Biochemist: What surface does this 69-residue minibinder cover on flagellar FliJ protein?

The target: MRRSRKVSFKFQPILNLRKHHEDHCRTRFKEEQTKLQHIDGELSMLKARKERRETEAAKMSVGTISAESLISASRYLVYLRQKQEETKVRRTLQAGEVEAARTTLVQAQKERKVMEKLKEKMAREEMEELLRREQKNLDEIAINRIYHS

The starting binder: SKEMLEILLKQLKFVLELAAKAIKSGSSSGSDKGRKKAKEIAKSLAIVPAALAEFEEEEEEDDDDDDDD

A model of the two together, with the target as the first chain:
């Protein structure tokens, strides 16, 4: 009589390491996304500041005519446009980092799933082997009955 | 088969890379999380060579469940 056997996946420690690696990649991806969101916030603030200054300059040109004021406003708008362009460059670089982290996460997910499918396959094979051995035992019992009858 | 061998070799490479990173980062094993990870790495390094040996035996042998009278 064969004792009951606990079904365990002999590669479970490797599957656990794959799960931890995937979680690490997911955290890294979220971190890079958060950095990109901050840059988008900077761009939004720069756009709002630029629009506000353009509106203020338009109002001033009617009521207050000063060459110094117009030159100062123009210089500030050039500064904002330059800052905006610099921030766009940072955004492009950061978008690349987000995409690299996404690719790494997707690959980590695929590798974890390979081990999950292996676990499922080995559980099926163990069940099939147990059924095969039970059939052999039943056949041996039937042969013994015929032989001793 | 060849697919199983590829999987095992890939896992060996993965575990070795993790082991190398753990050695390089030093004694982060002071935390419970670090010790658990180090233990799983050690278990995994033992498992893969044993599985490769079993794989070679499986290819060479037929099932030995012959009926005896």
């Amino acid at each position: 009589m064969r004792r009951s056997r606990k079904v365990s996946f002999k590669f479970q420690p490797i599957l656990n390491l794959r799960k931890h690696h995937e979680d690490h990649c997911r955290t890294r991806f979220k971190e890079e996304q958060t950095k990109l969101q901050h840059i988008d916030g900077e761009l939004s603030m720069l756009k709002a500041r630029k629009e506000r200054r353009e509106t203020e300059a338009a109002k001033m040109s009617v009521g207050t005519i000063s060459a110094e004021s117009l030159i100062s406003a123009s210089r500030y708008l050039v500064y904002l446009r330059q800052k905006q362009e610099e921030t766009k460059v940072r955004r492009t670089l950061q978008a690349g980092e987000v995409e690299a982290a996404r690719t790494t996460l997707v690959q980590a997910q695929k590798e974890r799933k390979v081990m999950e499918k292996l676990k499922e396959k080995m559980a099926r094979e163990e069940m099939e082997e147990l059924l095969r051995r039970e059939q052999k035992n039943l056949d041996e019992i039937a042969i013994n009955r015929i032989y001793h009858s | 088969s060849k697919e199983m061998l590829e999987i095992l070799l890939k896992q060996l490479k993965f575990v070795l890379e993790l082991a190398a990173k753990a050695i390089k980062s030093g004694s982060s094993s002071g935390s419970d999380k670090g010790r658990k990870k180090a233990k799983e790495i050690a278990k995994s390094l033992a498992i893969v060579p044993a599985a490769l040996a079993e794989f070679e035996e499986e290819e060479e042998e037929d099932d030995d469940d012959d009926d005896d009278d």

Structural biologist: Its two helices cover a mostly helical patch formed by target residues from K10 to H21 and from E111 to L118. Every structure and outcome here comes from comparing computed models, with nothing measured.

Biochemist: Do the binder mutations M4P, K37A and D65E leave affinity intact?

Structural biologist: No, predicted affinity drops sharply. Binder M4 rests against target L118, K37 grazes target L17, and D65 has no lasting partner. The mutant cannot be placed reliably, so its contacts are unknown. Proline may disturb the start of helix 1, though its effect isn't isolated.

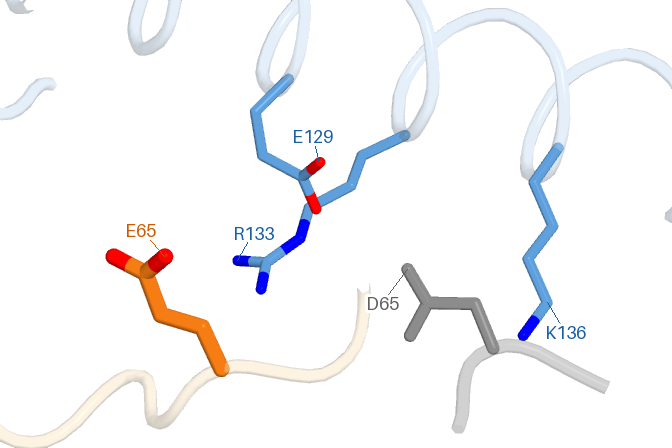
D65E overlaid on the earlier pose, with the old side chain gray, the new one orange, and target E129, R133 and K136 blue. Each close-up shows one of several predicted models, with close polar atoms joined by dashes; only those that persist from model to model count as bonds in the text.

Biochemist: Judge F14N with S44I: does binding drop?

Structural biologist: Yes, predicted binding drops steeply. F14, on helix 1, lies against target L17, R18 and H21, while S44, on helix 2, skims target P13, I14 and L17. No dependable complex emerges. Asparagine gives up a broad aromatic face, and isoleucine may crowd a tight spot.

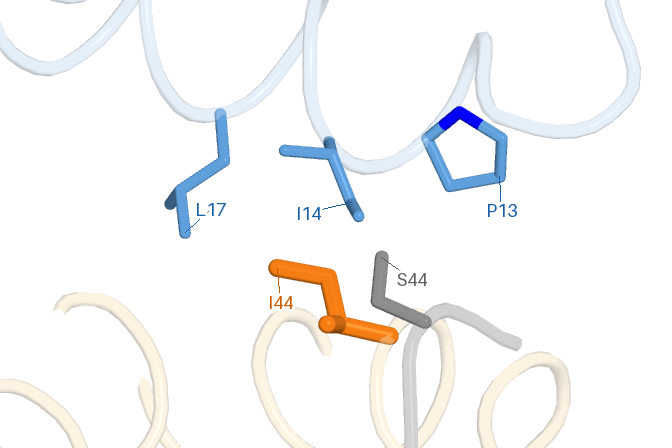
S44I with target P13, I14 and L17.

Biochemist: Does combining K10R, K13A and K37L enhance binding?

Structural biologist: Yes, it enhances predicted binding, and this becomes the running best. Binder R10 keeps the lysine's salt bridge to target E111, despite sitting near the positive target R18. Binder position 13 has no stable contact either way. L37 still brushes target L17 and now reaches target H20. Leucine may suit that partly nonpolar edge, but these modest changes don't reveal which mutation helps.

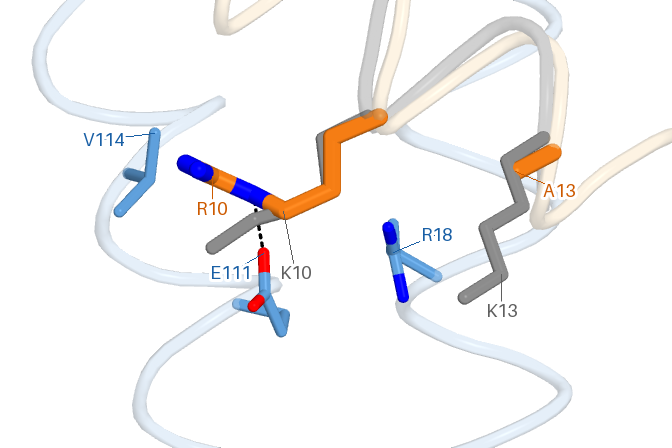
K10R and K13A with target R18, E111 and V114.

Biochemist: On that background, what's the verdict on Q11E with I41V?

Structural biologist: Unfavourable, with much weaker binding expected. Binder Q11 touches target I14 and M115 and hydrogen-bonds to target R18, while I41 leans on target L17. The mutant's placement is uncertain. Glutamate might pair with arginine, but burying its charge beside nonpolar residues could be costly, and valine has less reach than isoleucine.

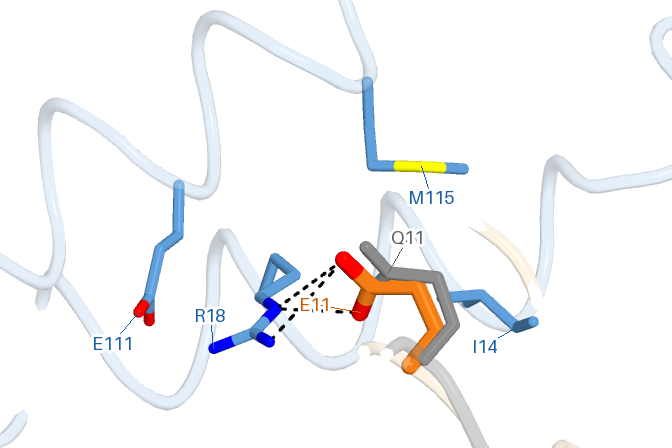
Q11E with target I14, R18, E111 and M115.

Biochemist: Does I7S with F14H outperform the running best?

Structural biologist: No, it is predicted to underperform badly. I7, on helix 1, covers target V114, and binder F14 spans target L17, R18 and H21. Both replacements are smaller and more polar, so they plausibly bury less hydrophobic surface, though there is no trustworthy arrangement to inspect.

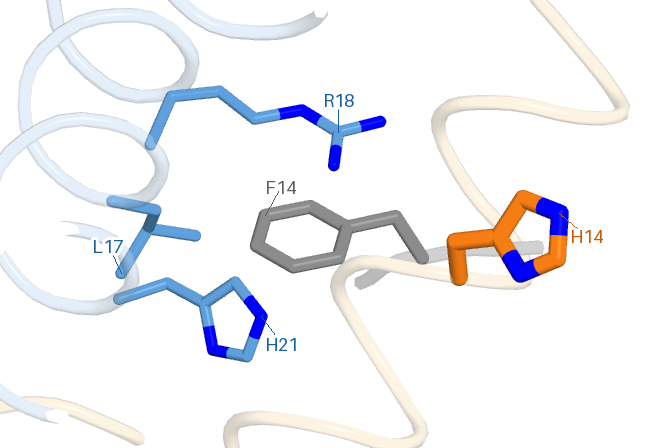
F14H overlaid on the earlier pose, with target L17, R18 and H21.

Biochemist: Were the binder to carry L37I and I47E, how would it fare?

Structural biologist: Likely worse than the running best, by prediction. I37 sits more firmly against target H20 than leucine does. However, I47 on helix 2 covers target F11 and P13, whereas E47 only grazes target K10. Losing that nonpolar cover is the likelier cause.

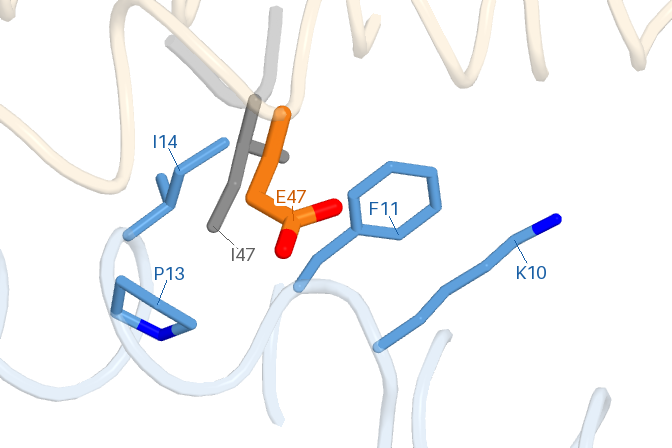
I47E with target K10, F11, P13 and I14.

Biochemist: Do M4L, E40T and E61A leave affinity intact?

Structural biologist: Yes, predicted affinity is about the same, and they aren't carried forward. L4 meets target L118 as methionine does, and position 61 has no steady partner either way. On helix 2, T40 keeps target L17 and trades glutamate's hydrogen bond to target N16 for contact with target P13. Binder S44 also loses its hydrogen bond to the backbone of target I14. Gains and losses may cancel.

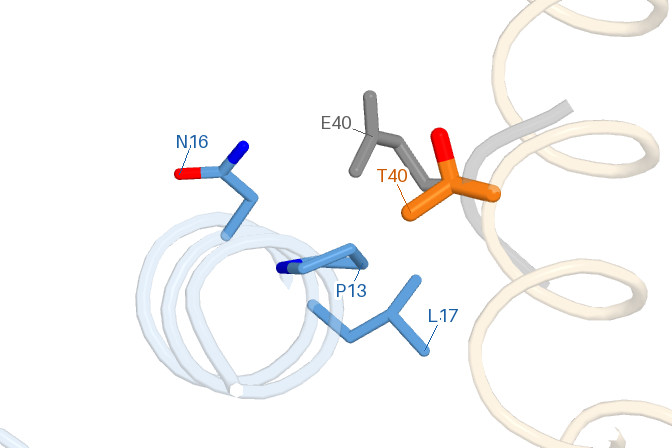
E40T with target P13, N16 and L17.

Biochemist: Judge F14K with S44Y: does binding drop?

Structural biologist: Yes, modelled binding drops heavily, leaving no clear docking position. Lysine replaces the binder's ring with a positive charge beside target R18. Tyrosine needs far more room than the serine that bonds to the backbone of target I14. Repulsion or crowding could be responsible.

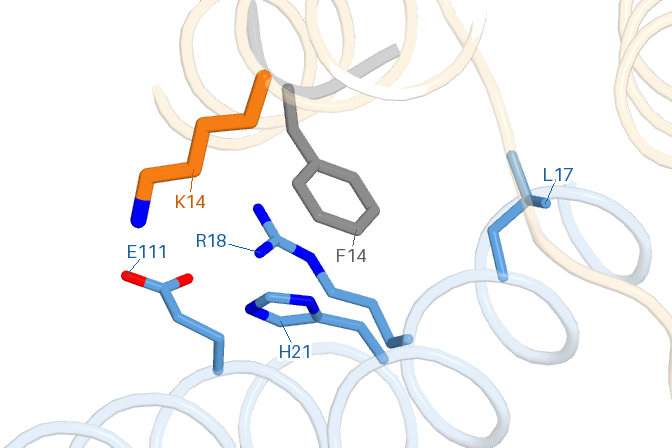
F14K overlaid on the earlier pose, with target L17, R18, H21 and E111.

Biochemist: Does the R10Y, Q11D and F14K mutant enhance binding?

Structural biologist: No, it greatly reduces predicted binding. These helix 1 positions supply the salt bridge to target E111, the hydrogen bond to target R18 and the ring over target L17. Tyrosine lacks the charge, aspartate is shorter, and lysine has no ring. Any could matter, and the new contacts are unresolved.

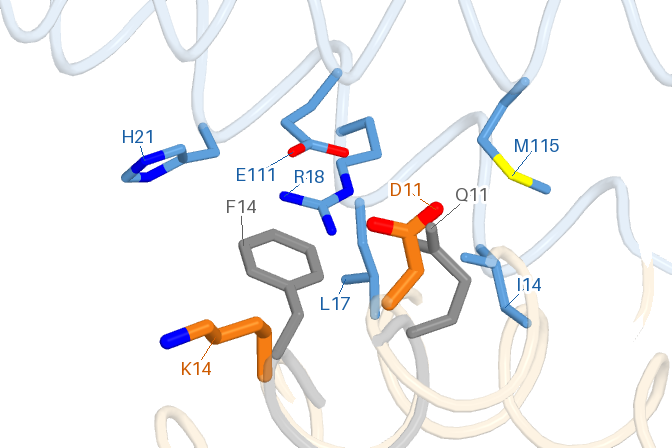
Q11D and F14K overlaid on the earlier pose, with target I14, L17, R18, H21 and M115.

Biochemist: What's the verdict on R10A, E40N and S44L?

Structural biologist: Unfavourable, with far weaker computed binding and no credible geometry. Alanine cannot form the salt bridge to target E111, asparagine may fall short of target N16, and leucine cannot replace serine's hydrogen bond to target I14. Its bulk may also interfere.

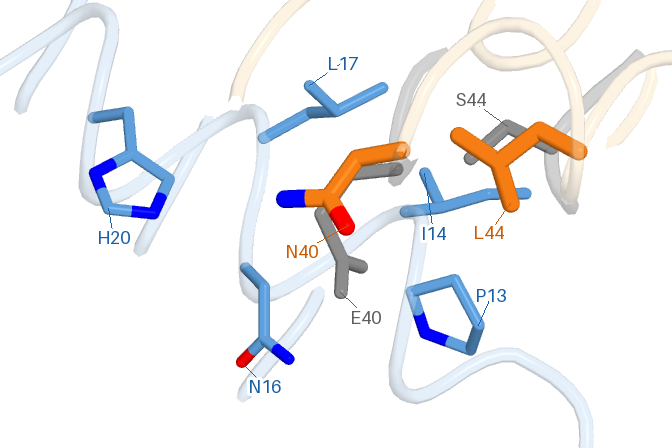
E40N and S44L with target P13, I14, N16, L17 and H20.

Biochemist: Does L18I with L37I outperform the running best?

Structural biologist: No, they are predicted to perform alike, so neither mutation is kept. Binder L18, on helix 1, rests on target L17, while I18 merely brushes target H21. Meanwhile, I37 firms up the light contact with target H20, perhaps compensating.

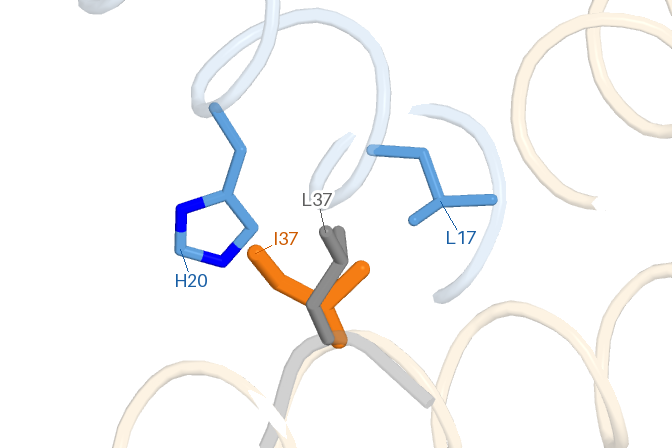
L37I with target L17 and H20.

Biochemist: Were the binder to carry F14Y and S44N, how would it fare?

Structural biologist: Far worse than the running best, the prediction suggests. Tyrosine adds only a hydroxyl to the ring against target L17, R18 and H21, and asparagine stays polar where serine bonds to target I14. One or both sites may be tightly fitted, but without a reliable complex the contacts don't explain so large a loss.

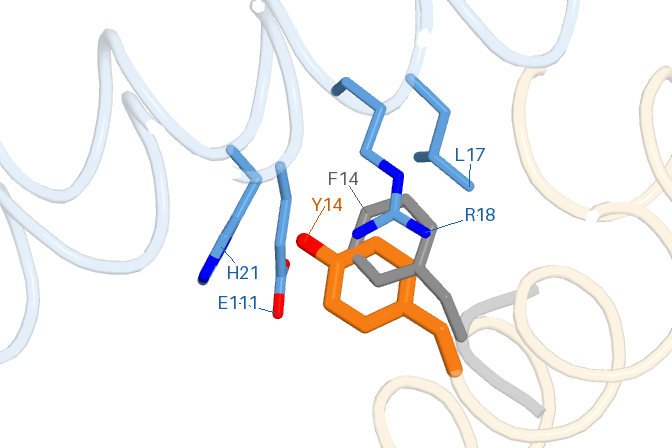
F14Y with target L17, R18, H21 and E111.

Biochemist: Do V15I, E40T and I47K leave affinity intact?

Structural biologist: No, expected affinity falls a long way, and the binder's position is unclear. V15, on helix 1, touches target L17, where isoleucine adds bulk. E40T changes the partner of target N16 but also appears in a neutral mutant. I47K puts charge where isoleucine covers target F11 and P13, making it a suspect, like I47E.

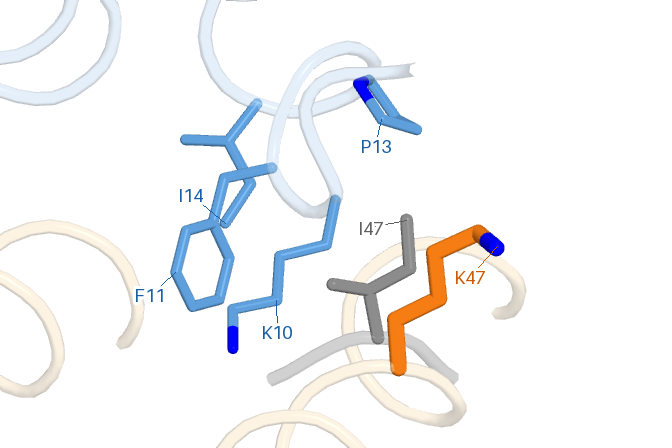
I47K with target K10, F11, P13 and I14.

Biochemist: Judge E40M with S44M: does binding drop?

Structural biologist: Yes, it drops severely in the prediction, with no convincing fit. Methionines cannot reproduce the hydrogen bonds from E40 to target N16 and from S44 to target I14. Yet the neutral mutant containing E40T loses both bonds too, so bulk at position 44 seems a better explanation.

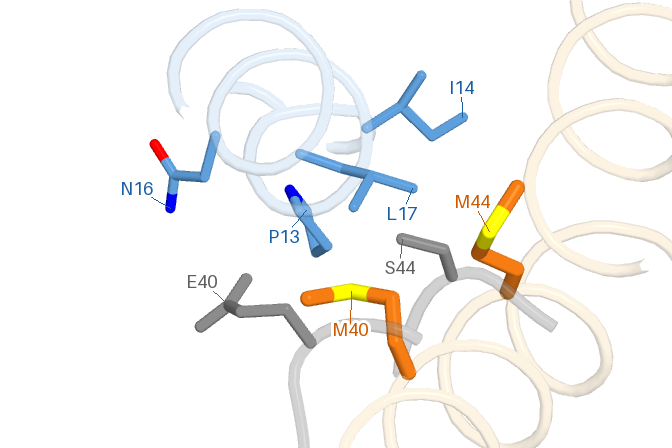
E40M and S44M with target P13, I14, N16 and L17.

Biochemist: Does combining I7L, V15P and E54K enhance binding?

Structural biologist: No, predicted binding is much reduced. Binder I7 meets target V114, V15 meets target L17, and E54 on helix 2 forms a salt bridge with target K10. The new contacts can't be assigned. Leucine is conservative, but proline could kink helix 1, and lysine could repel target K10.

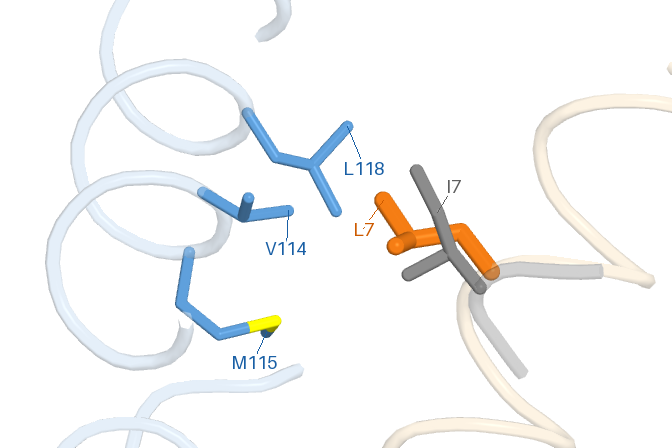
I7L with target V114, M115 and L118.

Biochemist: What's the verdict on I7L with V48L?

Structural biologist: Favourable: predicted binding improves, making this the running best. L7 retains contact with target V114, and L48, on helix 2, with target I14. Elsewhere, binder R10 settles against target E111 and L37 against target H20, while S44 exchanges its hydrogen bond for close contact with target I14. The leucines may seat both helices more snugly, though neither earns sole credit. This also points to V15P or E54K in the previous loss.

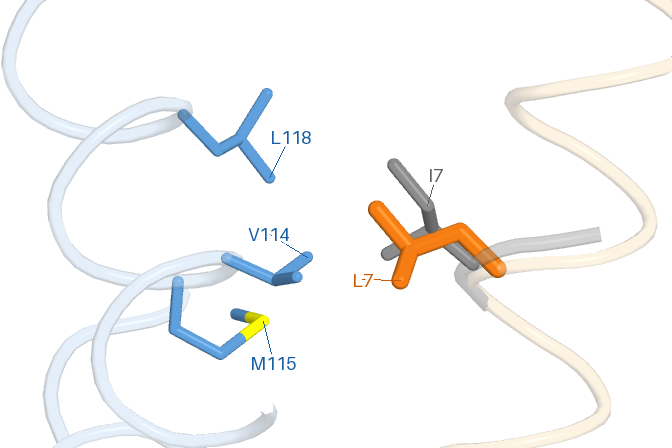
I7L with target V114, M115 and L118.

Biochemist: Which design is best overall?

Structural biologist: The one carrying I7L, K10R, K13A, K37L and V48L. It is predicted to bind far better than the start, with a confidently modelled interface.

Its sequence: SKEMLELLLRQLAFVLELAAKAIKSGSSSGSDKGRKLAKEIAKSLAILPAALAEFEEEEEEDDDDDDDD

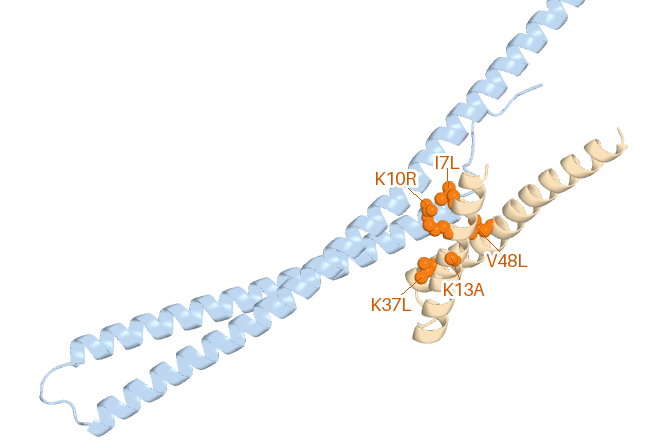
The final complex, with the target pale blue, the binder pale orange, and side chains that differ from the start as orange spheres.

Biochemist: So what does this target want from a binder?

Structural biologist: The predictions favour nonpolar cover from both helices. Binder F14, V15, L18 and I41 surround target L17, and binder L8, I47 and A51 meet target F11. Leucines at binder positions 7, 37 and 48 suit target V114, H20 and I14, respectively. Polar partners complete the interface: binder R10 with target E111, Q11 with target R18, E54 with target K10, and the apparently more replaceable E40 with target N16.

They also favour keeping phenylalanine at binder position 14 and a small serine at 44, since every mutant altering either fares far worse. They argue against charge at binder positions 11 and 47, and against proline in helix 1. Because the mutations come in groups, each of these preferences remains an inference.